Antibody substitutions against a pentapeptide repeat-containing protein

The target is a pentapeptide repeat-containing protein: MVMSGSSDDPRDNTGEKGEKLDWSFQNRSNSLLRKGRHPGSNFRRAVLDGADLTEGDFSNCDFRRASMVGADLMKSAFDNADFRGADLKKARLNLSNFNNCQFKGADLRGIRGKYAIWRGSDWWNATLDDDLKKTLMKKWPKPDN

The starting antibody Fv has heavy (HC) and light (LC) chains, each numbered sequentially: VH: EVQLVESGGGLVQPGGSLRLSCAASGFTFDFYPMHWVRQAPGKGLEWVGLIGTLEDLTIYDPKFQDRATISADNSKNTAYLQMNSLRAEDTAVYYCARTEDWYFDYWGQGTLVTVSS VL: DIQMTQSPSSLSASVGDRVTITCRASRDVVKFLNWYQQKPGKAPKVLIYYTNQLYEGVPSRFSGSGSGTDYTLTISSLQPEDFATYYCLQGFSSPDTFGQGTKVEIK

Predicted structure:
């Protein structure tokens, strides 16, 4: 099979590629997805530790039970993505859009999560550091209903 | 009410420097990234960069990267823009702006910098 | 960098006219496209964010649409206070980039 693209690294998916991916159950540690256009992709139980997902579109993606330890998600769209059970420890989430995301059972300890948009997400159902939790309660309070 | 007030503009000679301030009030300052945007007279808007102080987060348009520094003092609710090696094309009104959901919801009134001999 | 091109650069219209301004991005901006109004000597004010979300207090005669690379601001019935320059902004990819602006003049 002939591969087309600008890189021979099989983990390199950097740039303007607008492709729905199925990387479920795959080890794609340190993958280069910067500026990627991959809405609706399946990353269920993928290993994306250390991956670069910065400045991309990952809206409607399935990250359930994915390992994303130390991944960089900065300045990316994750609208309606599913992070239930994902391991995001030490990930960088700054400036990213998590509108309407699900986080039940996710591990968010050690993240850099300030300046992200948490609107409509259930971030309180994840495991967080106490001082991040305090910030999110002030700016993105859990609904009473 | 949210207010942003820029200051520090004025006449500067070519090769000089400017240091602009953006004093913020009416909101929890360090919860929001603060941006700098400029507009040359009669021209369009141009983004310079942003700062988010709680995460040591600073991002610049690459064309300003080597001569601009954005900083802030959370105790004064103030963001700063330092620009060096000024040229005539840096003549502009400089605005600070707050972002909420990847758009600028509040802007200051602007401060004019004129670079002229 | 994502280049933003507005059309037209300027237009003249009468009160009550329907005005359409377009904005084309050099790459998909994933609906993170905003519209700003700027009157002479004033700072810009947000009208619309995320393509079609009307900012609080903005009159309903303003609307936005589009996807991918092509976006539109519409003023359904132009009013005298709508004389201004309009800018699109993409906030998806750094650096944030504006269109060159569209000046709307009232005849």
């Amino acid at each position: 099979m002939v591969m087309s693209g600008s890189s021979d690294d099989p983990r390199d998916n950097t740039g303007e590629k607008g492709e729905k991916l199925d990387w479920s159950f795959q080890n794609r540690s340190n993958s280069l997805l910067r500026k990627g256009r991959h809405p609706g992709s399946n990353f269920r139980r993928a290993v994306l530790d250390g991956a670069d997902l910065t400045e991309g579109d990952f809206s409607n993606c399935d990250f359930r039970r994915a390992s994303m330890v130390g991944a960089d998600l900065m300045k990316s769209a994750f609208d309606n993505a599913d992070f239930r059970g994902a391991d995001l420890k030490k990930a960088r989430l700054n400036l990213s859009n998590f509108n309407n995301c699900q986080f039940k059972g996710a591990d968010l300890r050690g993240i850099r999560g300030k300046y992200a948009i948490w609107r409509g997400s259930d971030w309180w159902n994840a495991t967080l550091d106490d001082d991040l939790k305090k910030t999110l309660m002030k700016k993105w309070p859990k609904p009473d209903n | 009410e949210v207010q942003l007030v820029e200051s520090g503009g004025g006449l500067v000679q070519p090769g000089g420097s400017l240091r602009l301030s953006c004093a913020a009030s009416g909101f929890t300052f360090d919860f929001y990234p603060m941006h700098w945007v400029r507009q040359a007279p009669g021209k369009g808007l141009e983004w310079v960069g942003l700062i988010g102080t709680l995460e040591d987060l600073t991002i610049y348009d690459p064309k300003f990267q080597d001569r601009a520094t954005i900083s802030a003092d959370n105790s004064k609710n103030t963001a700063y823009l330092q620009m060096n090696s000024l040229r005539a094309e840096d003549t502009a009104v400089y605005y600070c702006a707050r972002t909420e959901d990847w758009y600028f919801d509040y802007w200051g009134q602007g401060t004019l910098v004129t670079v002229s001999s | 960098d994502i280049q933003m091109t507005q059309s037209p650069s300027s237009l003249s219209a009468s009160v009550g006219d329907r005005v359409t301004i377009t904005c084309r991005a050099s790459r998909d901006v994933v609906k993170f496209l905003n519209w700003y109004q700027q009157k002479p000597g004033k700072a810009p004010k947000v009208l619309i964010y995320y393509t079609n979300q009307l900012y609080e207090g903005v009159p309903s005669r303003f609307s936005g649409s589009g996807s991918g690379t092509d976006y539109t601001l519409t003023i359904s019935s132009l009013q005298p206070e709508d004389f201004a320059t309009y800018y699109c902004l993409q906030g998806f990819s750094s650096p944030d980039t504006f269109g060159q602006g569209t000046k709307v003049e009232i005849k």

All structures and outcomes here come from computational prediction, not from an assay.

The first candidate changes HC Gly52 to Ala and HC Leu54 to Tyr. The glycine grazes target Tyr115, while the leucine rests against target Lys114 and Tyr115. Does this tend to improve or spoil binding?

Result: It spoils predicted binding badly. HC Tyr54 keeps the leucine's contacts, and HC Ala52 presses on target Tyr115. The added bulk may crowd the loop, though neither substitution can be blamed alone.

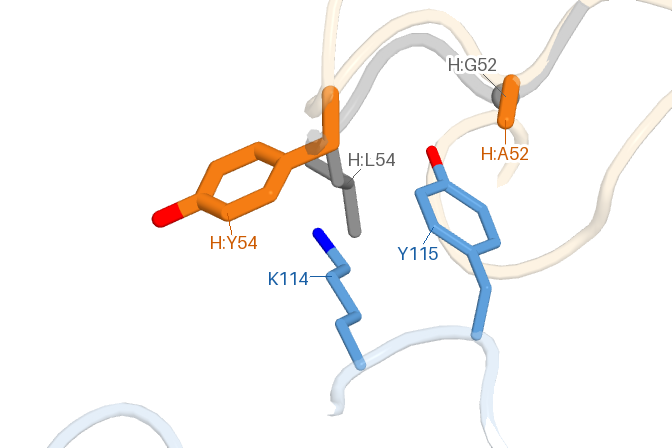
HC Gly52 to Ala and HC Leu54 to Tyr, with old side chains gray, new ones orange, and target Lys114 and Tyr115 blue. Here and below, any dashes link polar atoms that lie close in one sampled model; some don't hold up in repeat predictions, and the text doesn't count them.

HC Tyr32 leans on target Lys139. What is the expected effect of HC Tyr32 to Gly together with HC Leu54 to Glu, beside target Lys114?

Result: Binding is expected to diminish. HC Glu54 gains a salt bridge to target Lys114, but HC Gly32 offers little contact, and HC Phe31 loses target Thr135 and Lys138. Lost packing on this helix may outweigh the new charge pair.

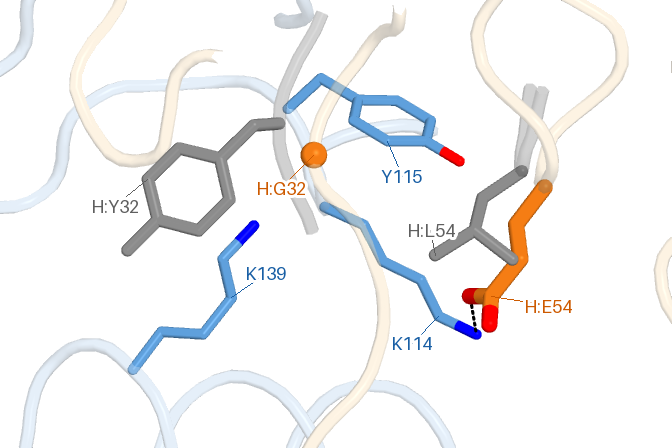
HC Tyr32 to Gly and HC Leu54 to Glu, with target Lys114, Tyr115 and Lys139.

HC Asp101 forms a salt bridge with target Arg119 and contacts Asn97 and Ile117; HC Thr99 has no steady target partner. After HC Thr99 to Ser and HC Asp101 to Ser, does the binder attach better?

Result: Yes, it is predicted to attach better, and both substitutions enter the parent sequence, the running best. HC Ser101 stays against target Ile117 and hydrogen-bonds to Arg119. A small neutral residue may suit the hydrophobic isoleucine better, but the substitutions are not tested separately.

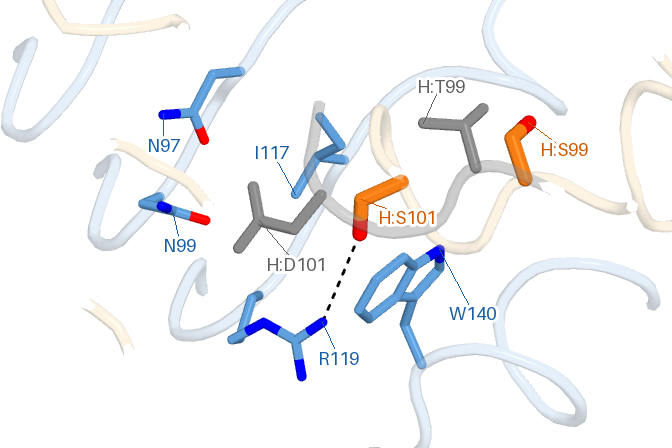
HC Thr99 to Ser and HC Asp101 to Ser, near target Asn97, Ile117 and Arg119.

LC Asp96 makes a salt bridge with target Lys75. Is LC Asp96 to Tyr favourable or unfavourable?

Result: Favourable in the prediction, so it joins the parent sequence. The tyrosine only brushes target Leu95, but HC Glu100 now meets target Trp140, and HC Ser101 trades target Arg119 for Ala116 and the Tyr115 backbone. The benefit may be indirect, through a resettled heavy-chain loop.

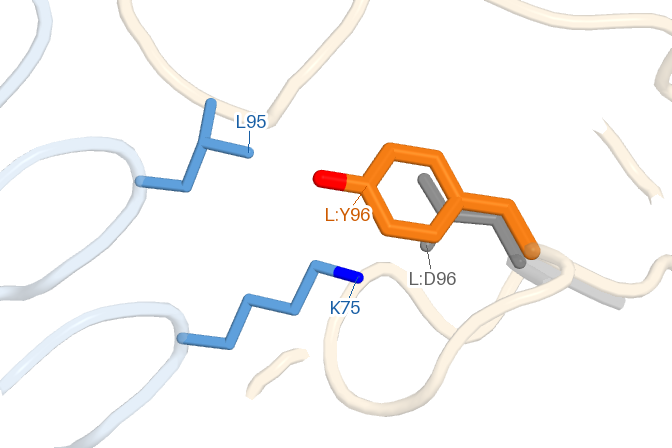
LC Asp96 to Tyr, with target Lys75 and Leu95.

The HC Thr53 backbone hydrogen-bonds to target Tyr115, and LC Tyr96 skims target Leu95. Do HC Thr53 to Glu and LC Tyr96 to Pro improve or spoil binding?

Result: They spoil predicted binding severely. The antibody cannot be placed reliably on the target, so contacts offer no explanation.

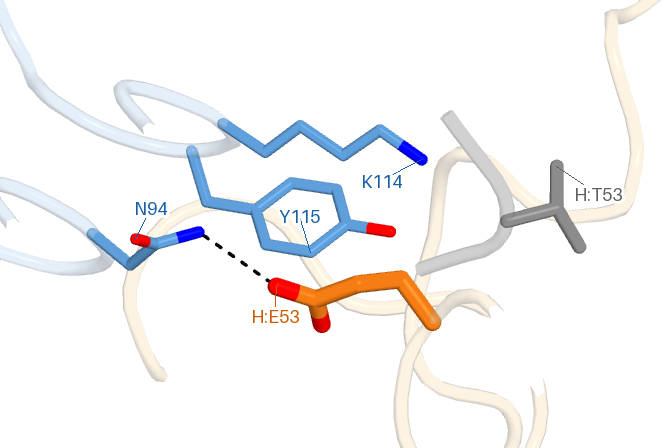
HC Thr53 to Glu, with target Asn94, Lys114 and Tyr115.

LC Ser94 hydrogen-bonds to target Lys75, while LC Arg27 makes no lasting contact. What should we expect from LC Arg27 to Tyr and LC Ser94 to Tyr?

Result: Much weaker binding is expected. LC Tyr94 lies against target Met74 and Lys75, and LC Tyr27 remains unengaged. A ring may fit poorly in the serine's place, though new hydrogen bonds elsewhere make the loss hard to explain.

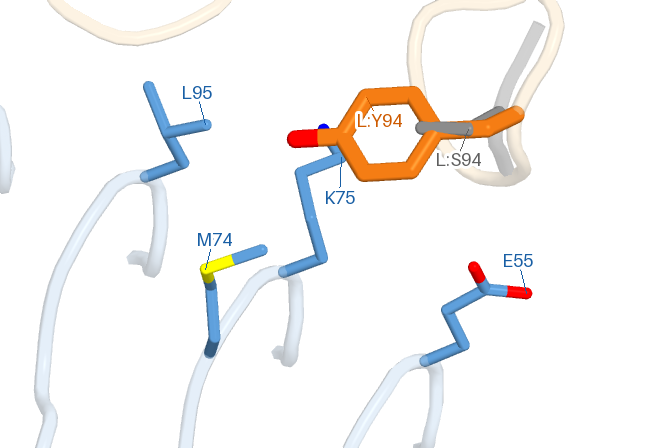
LC Ser94 to Tyr, among target Glu55, Met74, Lys75 and Leu95.

HC Ser101 contacts target Tyr115, Ala116 and Ile117, and LC Phe92 covers target Arg37, Glu55 and Gly56. Does the binder attach better with HC Ser101 to Ala and LC Phe92 to Asn?

Result: No, modelled binding is about as before. HC Ala101 keeps the packing without the hydrogen bond, while LC Asn92 bonds to the backbone of target Lys75. Small size may matter more than the serine's hydroxyl, unless the two changes offset each other.

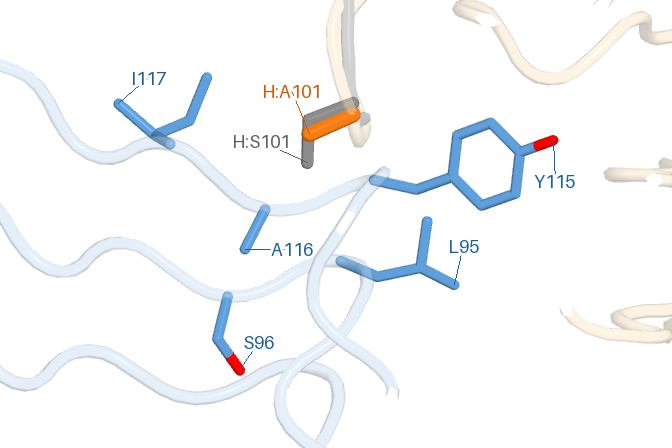
HC Ser101 to Ala, beside target Tyr115, Ala116 and Ile117.

HC Phe31 sits against target Thr135, Lys138 and Lys139, whereas LC Tyr96 hardly reaches target Leu95. Is HC Phe31 to Ile with LC Tyr96 to Arg favourable?

Result: It is predicted to be strongly unfavourable. HC Ile31 misses target Lys138, LC Arg96 finds no new partner, and contacts with target Ala116 and Trp140 disappear. Reduced helix coverage or added positive charge near a basic surface could be responsible.

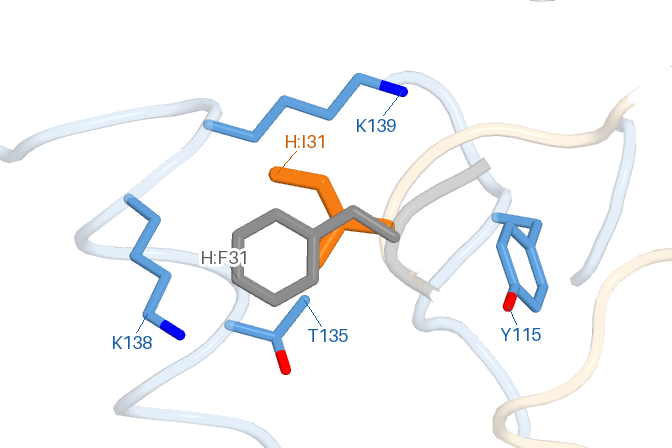
HC Phe31 to Ile, with target Thr135, Lys138 and Lys139.

LC Asp28 pairs with target Arg37, and LC Tyr50 hydrogen-bonds to target Asp79 and Asn97. Do LC Asp28 to Glu and LC Tyr50 to Arg tend to help or hurt?

Result: They hurt computed binding greatly. LC Arg50 forms a salt bridge with target Asp79 but loses Asn97, and LC Glu28 all but releases target Arg37. Side-chain length and shape seem to matter even where charges match up.

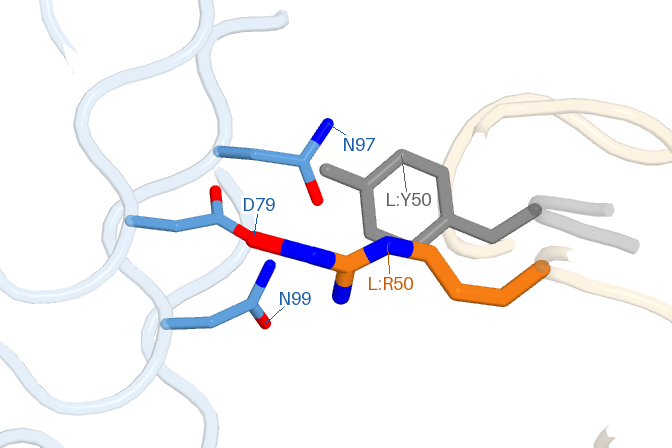
LC Tyr50 to Arg, facing target Asp79, Asn97 and Asn99.

The framework residue LC Tyr49 only just reaches target Arg119. What is the expected effect of LC Tyr49 to Trp?

Result: Essentially no effect is expected. The larger ring settles against target Arg119, but this possibly peripheral contact adds little.

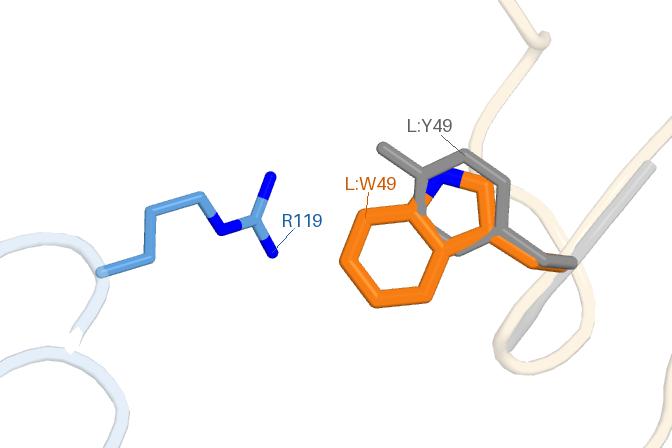
LC Tyr49 to Trp, beside target Arg119.

LC Arg27 has no stable partner in the parent sequence. Does the binder attach better after LC Arg27 to Asn?

Result: No, the prediction is about the same. The asparagine merely grazes target Lys17, suggesting this position contributes little.

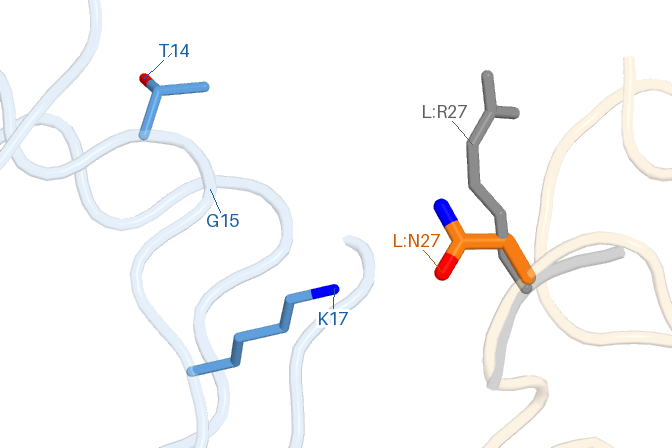
LC Arg27 to Asn, near target Thr14, Gly15 and Lys17.

HC Leu54 lies along target Lys114 and Tyr115. Is HC Leu54 to Arg favourable or unfavourable?

Result: Neither; it looks neutral in the prediction. Despite the like charge of target Lys114, the arginine keeps the packing and the backbone hydrogen bond. A new salt bridge from HC Asp30 to that lysine may compensate. Such tolerance hints that the earlier losses involving this position owe something to the accompanying substitutions.

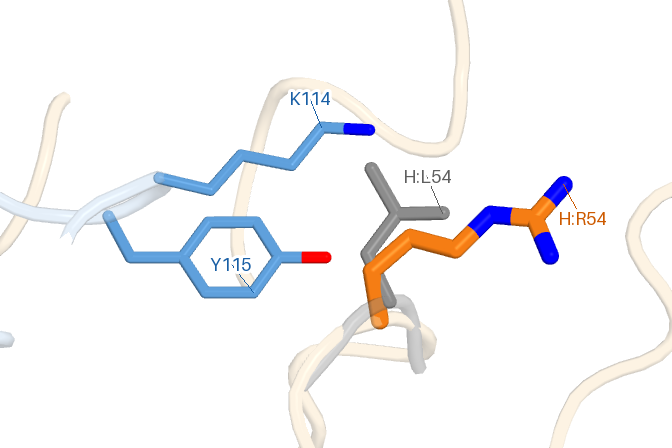
HC Leu54 to Arg, with target Lys114 and Tyr115.

HC Ile59 lightly touches target Met74, Lys75 and Leu95. Does HC Ile59 to Phe improve or spoil binding?

Result: It is predicted to do neither. The ring makes fuller contact with those residues, so extra packing here is apparently not enough.

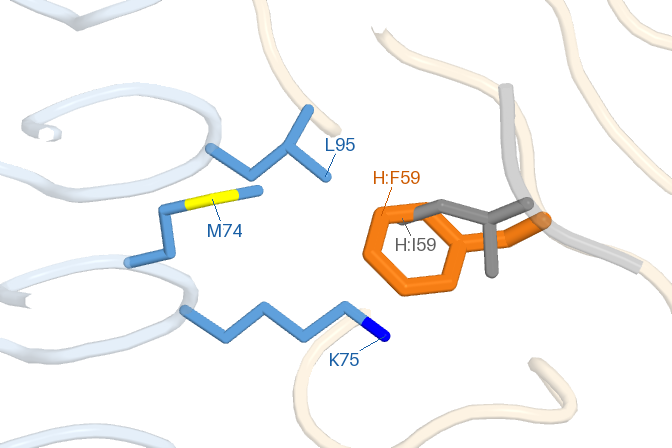
HC Ile59 to Phe, with target Met74, Lys75 and Leu95.

HC Ser101 nestles against target Ala116 and Ile117, and LC Val30 against target Arg37 and Asp57. What should HC Ser101 to Gly with LC Val30 to Asp do?

Result: Binding is expected to fall sharply. The glycine loses the serine's packing and hydrogen bond. LC Asp30 pairs with target Arg37 but sits near the negative Asp57. Repulsion, lost packing and a looser loop could each contribute.

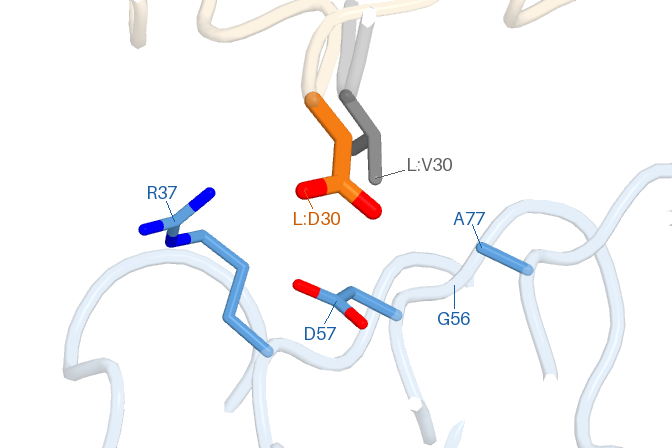
LC Val30 to Asp, near target Arg37, Gly56 and Asp57.

HC Ser101 also hydrogen-bonds to the backbone of target Tyr115. Does the binder attach better after HC Ser101 to Arg alone?

Result: No, it is predicted to attach far less well. The arginine still touches target Ile117 but approaches the positive Arg119. HC Glu100 loses target Lys139 and Trp140, and HC Trp102 loses its bond to target Asn97. Bulk and repulsion probably disturb the whole loop.

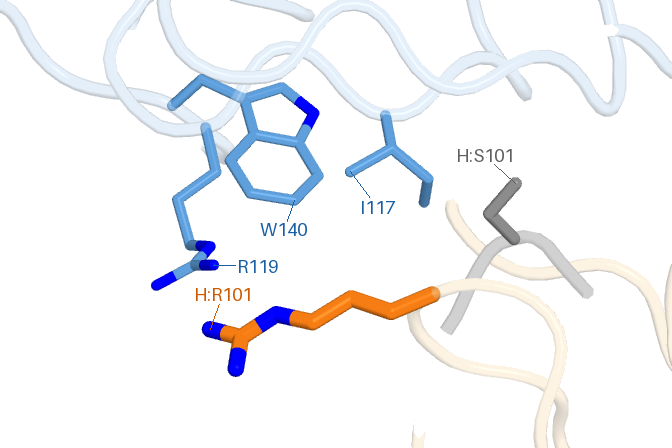
HC Ser101 to Arg, with the old binder overlaid on the new pose, near target Ile117, Arg119 and Trp140.

The best design carries HC Thr99 to Ser, HC Asp101 to Ser and LC Asp96 to Tyr. It has a confidently modelled interface and is predicted to bind far better than the start: VH: EVQLVESGGGLVQPGGSLRLSCAASGFTFDFYPMHWVRQAPGKGLEWVGLIGTLEDLTIYDPKFQDRATISADNSKNTAYLQMNSLRAEDTAVYYCARSESWYFDYWGQGTLVTVSS VL: DIQMTQSPSSLSASVGDRVTITCRASRDVVKFLNWYQQKPGKAPKVLIYYTNQLYEGVPSRFSGSGSGTDYTLTISSLQPEDFATYYCLQGFSSPYTFGQGTKVEIK

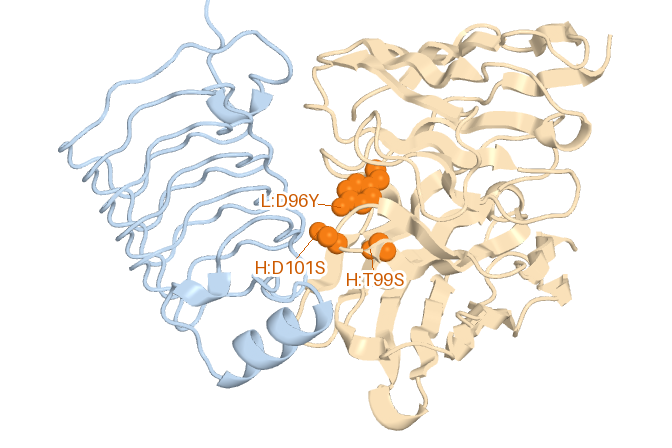
The final complex, with the target pale blue, the binder pale orange and the substituted side chains as orange spheres.

What does this target want? The predictions favour a small neutral residue at HC position 101, serine or perhaps alanine, against target Ala116 and Ile117. On either side, acidic HC Glu100 pairs with target Lys139 and HC Trp102 hydrogen-bonds to target Asn97. At LC position 96, tyrosine is preferred to aspartate, even at the cost of a salt bridge.

The favoured interface also keeps aromatic HC Phe31 and Tyr32 on the target helix, and HC residues 53 to 55 around target Lys114 and Tyr115. Acidic LC Asp28 and nonpolar LC Val30 meet target Arg37, while LC Tyr50 and LC Ser94 supply hydrogen bonds. LC positions 27 and 49 and HC positions 54 and 59 tolerate the single substitutions tried, without gain.

The clearest thing to avoid is arginine at HC position 101. Paired substitutions warn, less certainly, against glycine there, extra bulk at HC position 52 or LC position 94, acid at HC position 53 or LC position 30, and proline or arginine at LC position 96. Overall, the predictions favour preserving close fit over adding salt bridges.